# Reading a minibinder's interface with a ChrR-like cupin

The target is a ChrR-like cupin domain-containing protein, or possibly one domain of it: MRKPELEFHLPDAPWTAPPAAGPGVEERVLAEDPERGCRTALVRWAPGTDTSDQGVARHDFWEEVYLVEGTLHDLTLNQTFTTGMYACRPPNMPHGPWTTETGVTMLVITYP

The starting design is an 81-residue minibinder: QPSKAELRRQIRRLKRLLRFNQRNLRRKLRQQKELEGQNPEPDSPEGEEQRLVHLIVPAKRRNRRIARRHIRELEQQLRQQ

The predicted pose of the binder on its target:
């Protein structure tokens, strides 16, 4: 099923906690095509969330991230990123692990 | 302004996160000790892991303090309603 045709609206999908994500992580899927592997979601992390148990991440799909609100700290780069920043990750780009002191909300777009 | 129910939900969620982070901190401390005993070559996979664990432990201690503070603030807000 393709992503739906959606005009501007206020998303009303509930925040859900994906089983593979650690506690503190919630998401709200905005548009998805599971057959093609395309997904757009809002993702939020509670203050004090970290992904260090997952180590440095890599995945075989494209990922674009826009920081809607808050901060992310990359432990390997020793850099803090904040509201308004954007990342485009091609397949297999190493990233993280991450921490957040403030919490963070991100727009996350993934596709092959 | 969040309701009492929403404040209780947020507090429960942060307490789960705190327990999860505490368990993971204990695991990382054990891992750090084991890697110190192995004295791995810096450029090996184990040496790279040792460097990463060295960054992770202080970050988890900071985040534990942040989570505890946030829980206290929400609990105080709940009492004042």

The site is mostly loops. The binder's first helix lies by target Pro23, Glu26, Arg44 and Asp53, and its second by target Pro47, Asp50, Ser52, Leu75, Pro97 and Glu101. Both reach target Gly48. All structures and binding effects here are computed rather than measured, and may be mistaken.

Each round changes the best design so far and is compared with it.

## Round 1: K28F + R62K + N63D

Binder Lys28 grazes target Ser52 and Asp53, Arg62 forms a salt bridge with target Glu101, and Asn63 rests on target Gly48. What happens when all three change?

The combination is predicted to be damaging and is dropped. No reliable bound arrangement emerges. An aspartate near target Asp50 and Glu101 may be repelled, though any of the changes could be responsible.

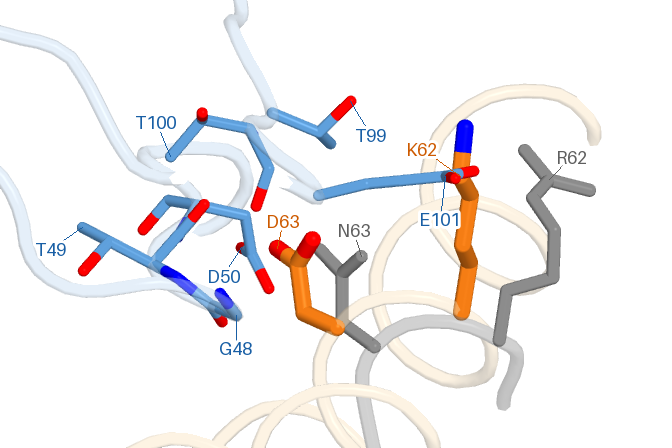
N63D and R62K overlaid on the earlier pose near target Gly48, Asp50 and Glu101, with old side chains gray, new ones orange and target residues blue. Here and below, any dashes link polar atoms that lie close in one sampled model; the text goes by what most predictions agree on, which may be fewer bonds.

## Round 2: H70Y

His70, on the binder's second helix, lies against target Pro47. How does a larger ring fare there?

Tyrosine is predicted to be advantageous and is carried forward. It keeps the contact, while binder Arg13 gains a hydrogen bond to the backbone of target Gly24. Aromatic faces pair well with proline, and the broader ring may cover it better.

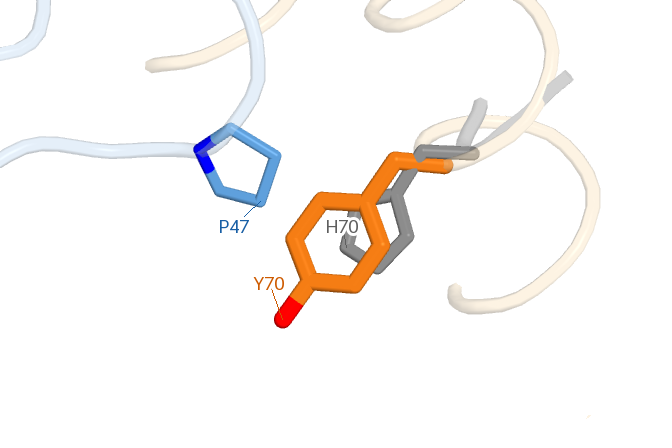
H70Y beside target Pro47.

## Round 3: R9D + L52N

Binder Arg9 pairs with target Glu26 despite the like charge of target Arg44 nearby, and binder Leu52 leans on target Pro97. What do an acid and an amide do in their places?

Together they are computed to be strongly unfavorable and are discarded. The binder has no dependable placement. Aspartate could repel Glu26, and asparagine offers Pro97 less nonpolar surface, so both are suspects.

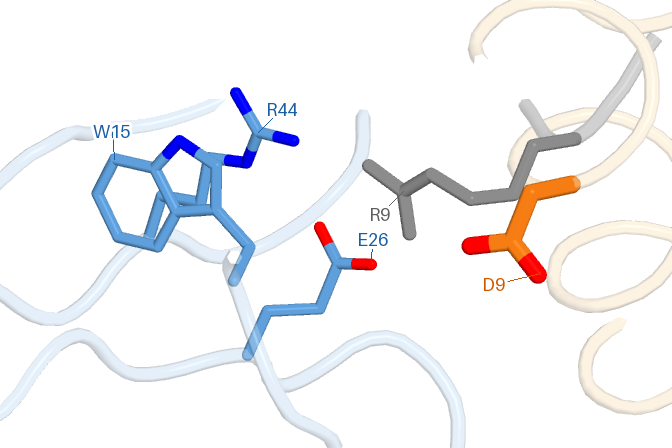
R9D with target Trp15, Glu26 and Arg44.

## Round 4: F20Y

Phe20, on the binder's first helix, sits against target Pro23 and Asp53. What does adding a hydroxyl do?

The change is predicted to be damaging, so phenylalanine stays. Tyr20 still touches Pro23 but trades packing against Asp53 for a hydrogen bond, and binder Leu17 gains contact with target Gly48. The new bond may not repay the cost of stripping water from two polar groups.

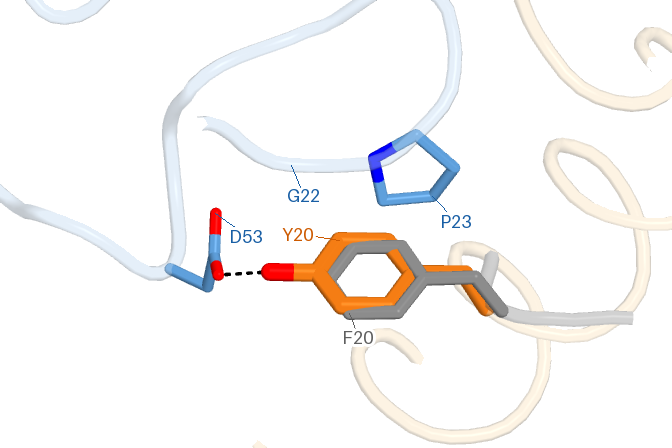
F20Y with target Gly22, Pro23 and Asp53.

## Round 5: F20V + K60H

Binder Phe20 spans target Pro23 and Asp53, while binder Lys60 makes a salt bridge with target Asp50 and a hydrogen bond to target Ser52. How do shorter side chains compare?

This pair is predicted to be severely damaging and is set aside. The prediction settles on no trustworthy complex. Valine has less surface and histidine is usually neutral, so lost packing, lost charge or both could matter.

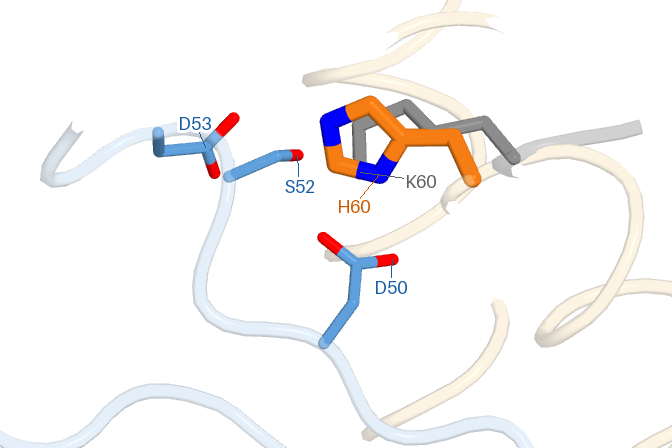
K60H overlaid on the earlier pose, with target Asp50, Ser52 and Asp53.

## Round 6: R9E + L14I

Binder Arg9 bridges to target Glu26, and binder Leu14 just brushes target Ala46 and Pro47. What follows from a charge reversal and a shift in branching?

The result is computed to be highly unfavorable, and neither change is kept. The binding geometry is unresolved. Both variants with an acid at position 9 fare badly, suggesting repulsion from Glu26, although each carries a second change.

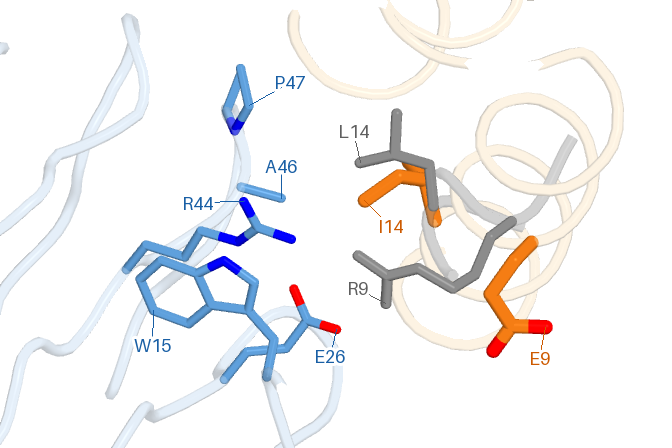
L14I and R9E with target Glu26, Arg44, Ala46 and Pro47.

## Round 7: I66V

Binder Ile66 contacts target Pro47 and Glu101. Does one methyl group matter here?

Valine is predicted to be tolerated, performing about the same, and is not adopted in this round. It reaches both partners, and binder Leu17 gains contact with target Gly48. The extra carbon apparently contributes little.

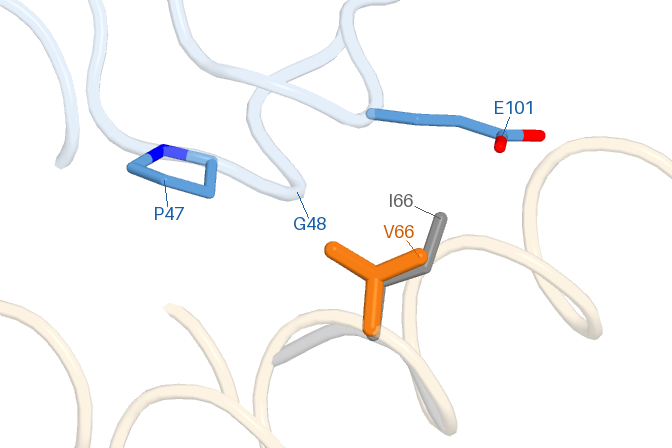
I66V with target Pro47, Gly48 and Glu101.

## Round 8: E6Q + R13F

Binder Glu6 and Arg13 form salt bridges with target Arg44 and Glu26, respectively. Arg13 also hydrogen-bonds to the backbone of target Gly24, and lies near the like-charged Arg44. What if both binder residues become neutral?

The pair is computed to be unfavorable and is left behind. Gln6 finds no lasting partner, while Phe13 merely lies against Gly24 and Glu26. Ring packing probably cannot make up for two salt bridges and a hydrogen bond.

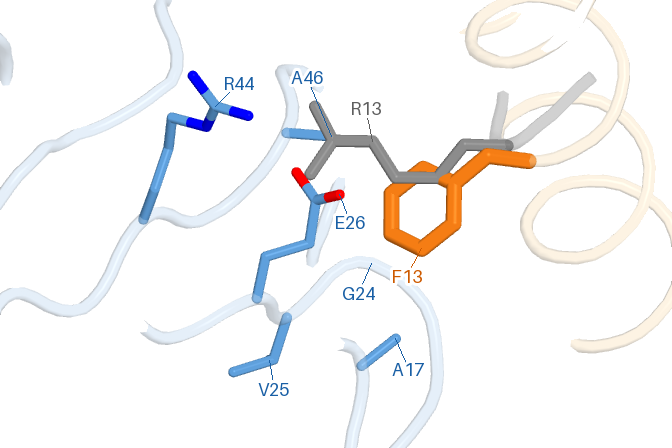
R13F with target Gly24, Val25, Glu26 and Arg44.

## Round 9: K28F + L55R + I66V

Binder Lys28 only skims target Ser52 and Asp53, Leu55 hardly reaches target Leu75, and Ile66 meets target Pro47 and Glu101. How does this trio of changes fare?

It is predicted to be advantageous, and all three carry forward. Phe28 settles against Ser52 and Asp53, and Val66 keeps the old contacts. Arg55 lies along target Leu75 and Asn78, hydrogen-bonding to the backbone of Leu75 and Thr76.

Elsewhere, binder Leu52 gains contact with Leu75 and binder Asn63 bonds to target Thr99, while binder Asn24 and Ala59 lose their holds on target Asp53 and Leu75, respectively. Since I66V alone makes little difference, the gain likely involves Phe28, Arg55 or both.

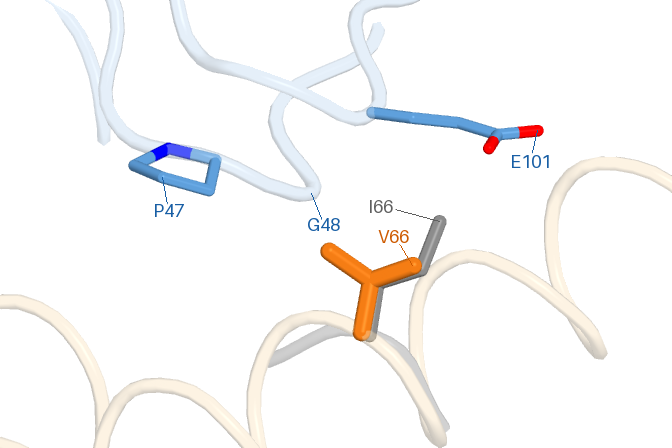
I66V beside target Pro47, Gly48 and Glu101.

## Round 10: R55W

Binder Arg55 touches target Leu75 and Asn78 and bonds to the backbone of Leu75 and Thr76. How does tryptophan compare?

It is predicted to be severely damaging, and arginine remains. No convincing bound position appears. The rigid double ring may fit poorly along this loop, and it cannot reproduce arginine's array of hydrogen-bond donors.

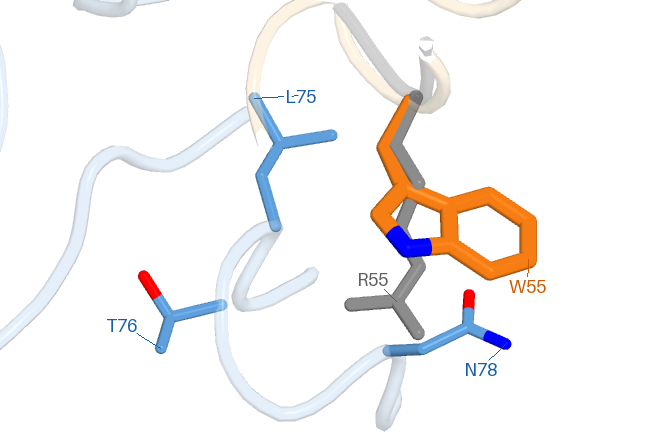
R55W with target Leu75, Thr76 and Asn78.

## Round 11: L52A

Binder Leu52 now contacts both target Leu75 and Pro97. What does trimming it to a methyl group do?

Alanine is computed to be strongly unfavorable and is rejected. It makes no persistent target contact. Binder Arg55 also loses its packing on Leu75 and its bond to target Thr76, and binder Asn21 loses its bond to the backbone of target Gly48. Leucine seems to be a hydrophobic anchor that steadies other contacts.

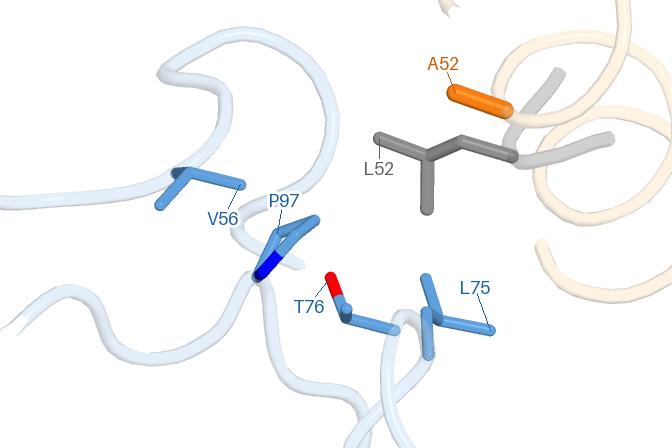
L52A with target Val56, Leu75, Thr76 and Pro97.

## Round 12: F20Y + K60L

Binder Phe20 rests on target Pro23 and Asp53, and binder Lys60 engages target Asp50 and Ser52. What comes of making the first more polar and the second nonpolar?

The combination is predicted to be heavily damaging and goes no further. The binder's placement becomes uncertain. F20Y alone has a milder predicted cost in an earlier design, so losing the lysine plausibly adds to it.

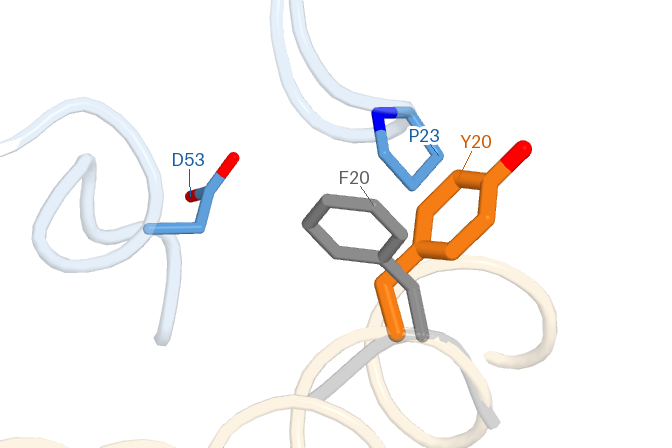
F20Y overlaid on the earlier pose, with target Pro23 and Asp53.

## Round 13: K60T

Binder Lys60 lies along target Asp50, pairs with its charge and hydrogen-bonds to target Ser52. How does a small polar residue serve here?

Threonine is computed to be highly unfavorable, so lysine stays. No well-defined complex is found. With this change isolated, polarity alone looks insufficient: the position probably needs lysine's reach, charge or both.

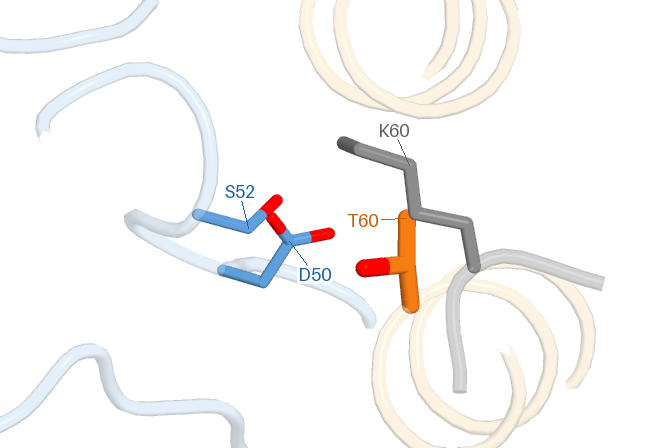
K60T overlaid on the earlier pose, with target Asp50 and Ser52.

## Round 14: R27H + R62I

Binder Arg27 makes only glancing contact with target Asp53, while binder Arg62 forms a salt bridge with target Glu101. What is the effect of replacing both?

The pair is predicted to be severely damaging and is discarded. His27 has no stable partner, and Ile62 touches Glu101 without balancing its charge. Binder Asn63 loses its bond to target Thr99, and binder Val66 leaves Glu101. The missing salt bridge is a likely cause, though R27H may contribute.

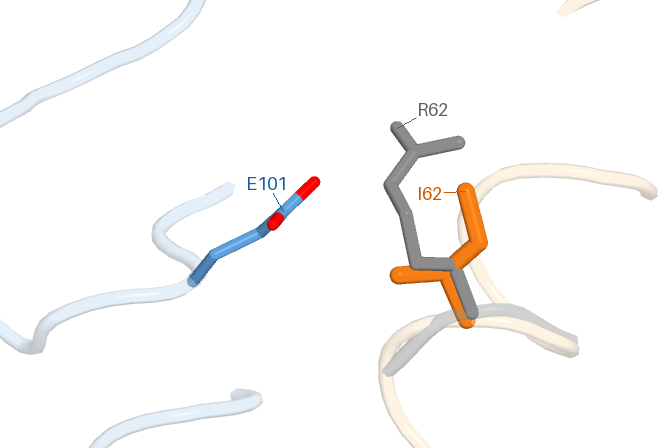
R62I beside target Glu101.

## Round 15: N24S

Asn24, on the binder's first helix, now scarcely meets target Asp53. What does a smaller polar side chain do?

Serine is computed to be favorable and joins the best design so far. It hydrogen-bonds to Asp53, which also gains salt bridges from binder Arg27 and Lys60, although Lys60 gives up its bond to target Ser52. The compact serine may leave room for these charges to gather around the aspartate.

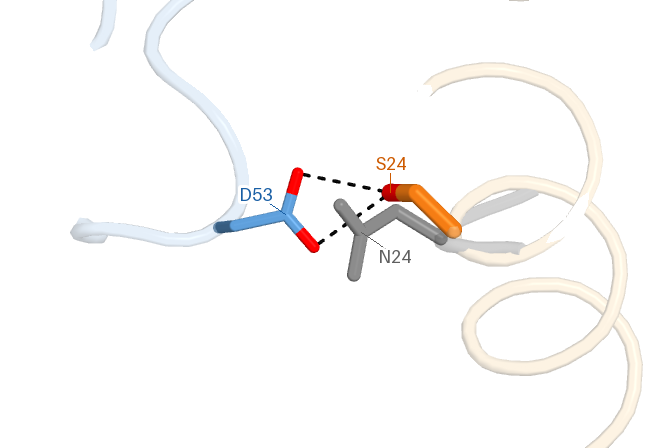
N24S beside target Asp53.

## Round 16: K60L

Binder Lys60 now bridges to both target Asp50 and Asp53. How does leucine fare as the only change?

It is predicted to be heavily damaging and is not retained. The modelled complex cannot be trusted. Histidine, threonine and leucine all lack a dependable positive charge, which suggests that this acidic patch needs one.

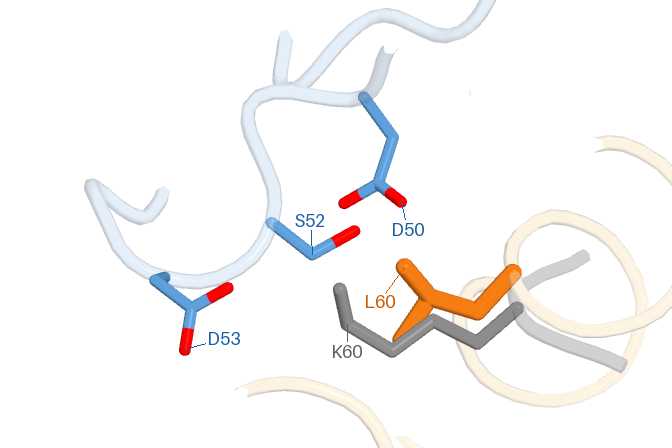
K60L overlaid on the earlier pose, with target Asp50, Ser52 and Asp53.

## Round 17: R13K + R55Y + V66H

Binder Arg13 engages target Gly24, Glu26 and Ala46; Arg55 holds the target loop from Leu75 to Asn78; and Val66 touches target Pro47, Gly48 and Glu101. What happens when all three are exchanged?

The set is computed to be unfavorable and is dropped. Lys13 keeps only the Glu26 salt bridge, Tyr55 touches only Asn78, and His66 hydrogen-bonds to Glu101 but leaves Pro47 and Gly48. Among other shifts, binder Phe20 and Lys60 lose their contacts with target Asp53. Losing both arginines' backbone hydrogen bonds may outweigh the gains, but the changes cannot be separated.

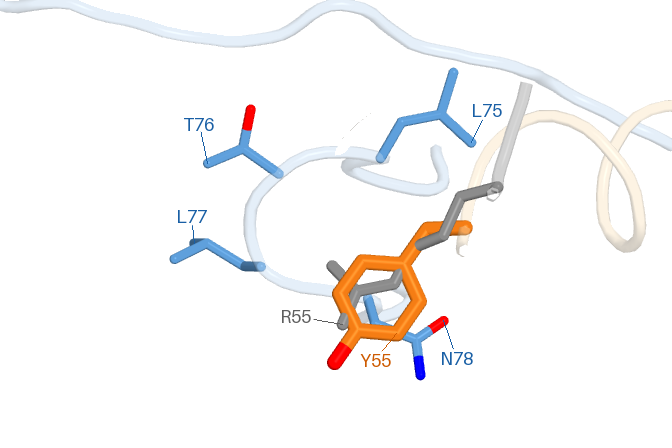
R55Y with target Leu75, Thr76, Leu77 and Asn78.

## Round 18: A67I + R68K

Binder Ala67 is barely within reach of target Pro47, and binder Arg68 has no consistent target partner. What do isoleucine and lysine bring?

The pair is predicted to be advantageous and is kept. Ile67 lies against target Gly48, which binder Val66 releases, while Lys68 remains unengaged. Glycine leaves its backbone open to close packing, so isoleucine is the likelier contributor, though it is not tested alone.

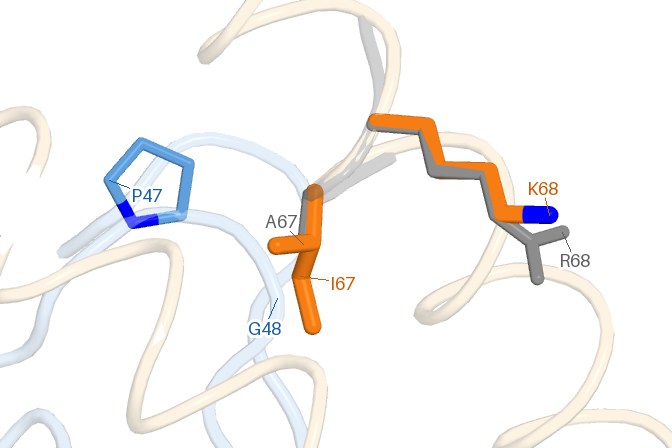
A67I and R68K with target Pro47 and Gly48.

## Round 19: I67D

Binder Ile67 covers target Gly48. How does an acidic side chain fare there?

Aspartate is computed to be strongly unfavorable, and isoleucine stays. No credible binding arrangement emerges. Since even alanine supports a modelled complex, the trouble is probably a charge pressed against the loop, beyond any lost packing.

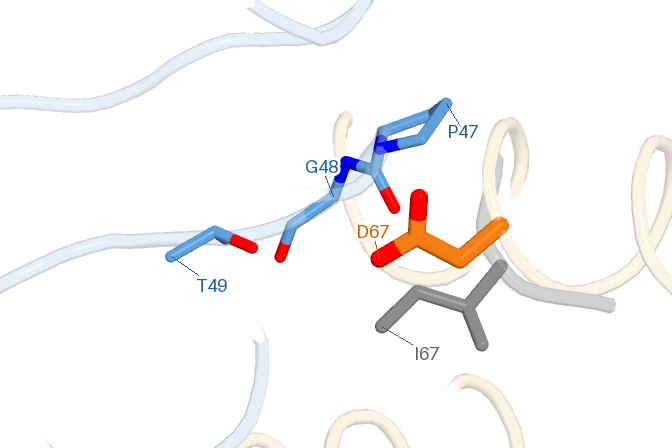
I67D overlaid on the earlier pose, with target Pro47, Gly48 and Thr49.

## What this target wants from a binder

The best design overall comes from round 18: QPSKAELRRQIRRLKRLLRFNQRSLRRFLRQQKELEGQNPEPDSPEGEEQRLVHRIVPAKRRNRRVIKRYIRELEQQLRQQ

It carries N24S + K28F + L55R + I66V + A67I + R68K + H70Y. It is predicted to be far better than the starting design, and its interface is modelled with confidence.

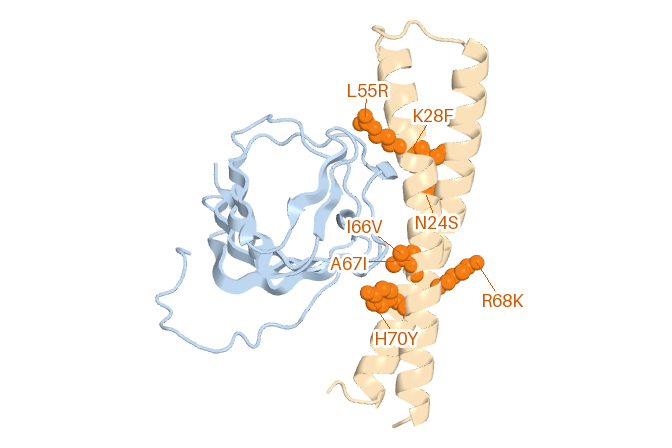
The whole final complex, with the target pale blue, the binder pale orange and side chains that differ from the start as orange spheres.

The predictions favor positive side chains facing the target's acids. The clearest case is binder Lys60, by target Asp50 and Asp53, where a small serine at binder position 24 also helps and binder Arg27 adds a salt bridge. Binder Arg9 and Arg13 at target Glu26, and binder Arg62 at target Glu101, fit the pattern, though they are only tested alongside other changes. Binder Arg55 seems suited to the backbone of target Leu75 and Thr76.

They also favor nonpolar or aromatic surfaces on the loops. Binder Leu52 covers target Leu75 and Pro97, Phe20 meets target Pro23, and Phe28 lies on target Ser52 and Asp53. Binder Val66, Ile67 and Tyr70 cover target Pro47 and Gly48, with isoleucine about as good as valine at 66.

The predictions argue against neutralizing binder position 60, shrinking 52, adding a hydroxyl at 20, or placing tryptophan at 55 or aspartate at 67. With less certainty, they also warn against acids at binder positions 9 and 63.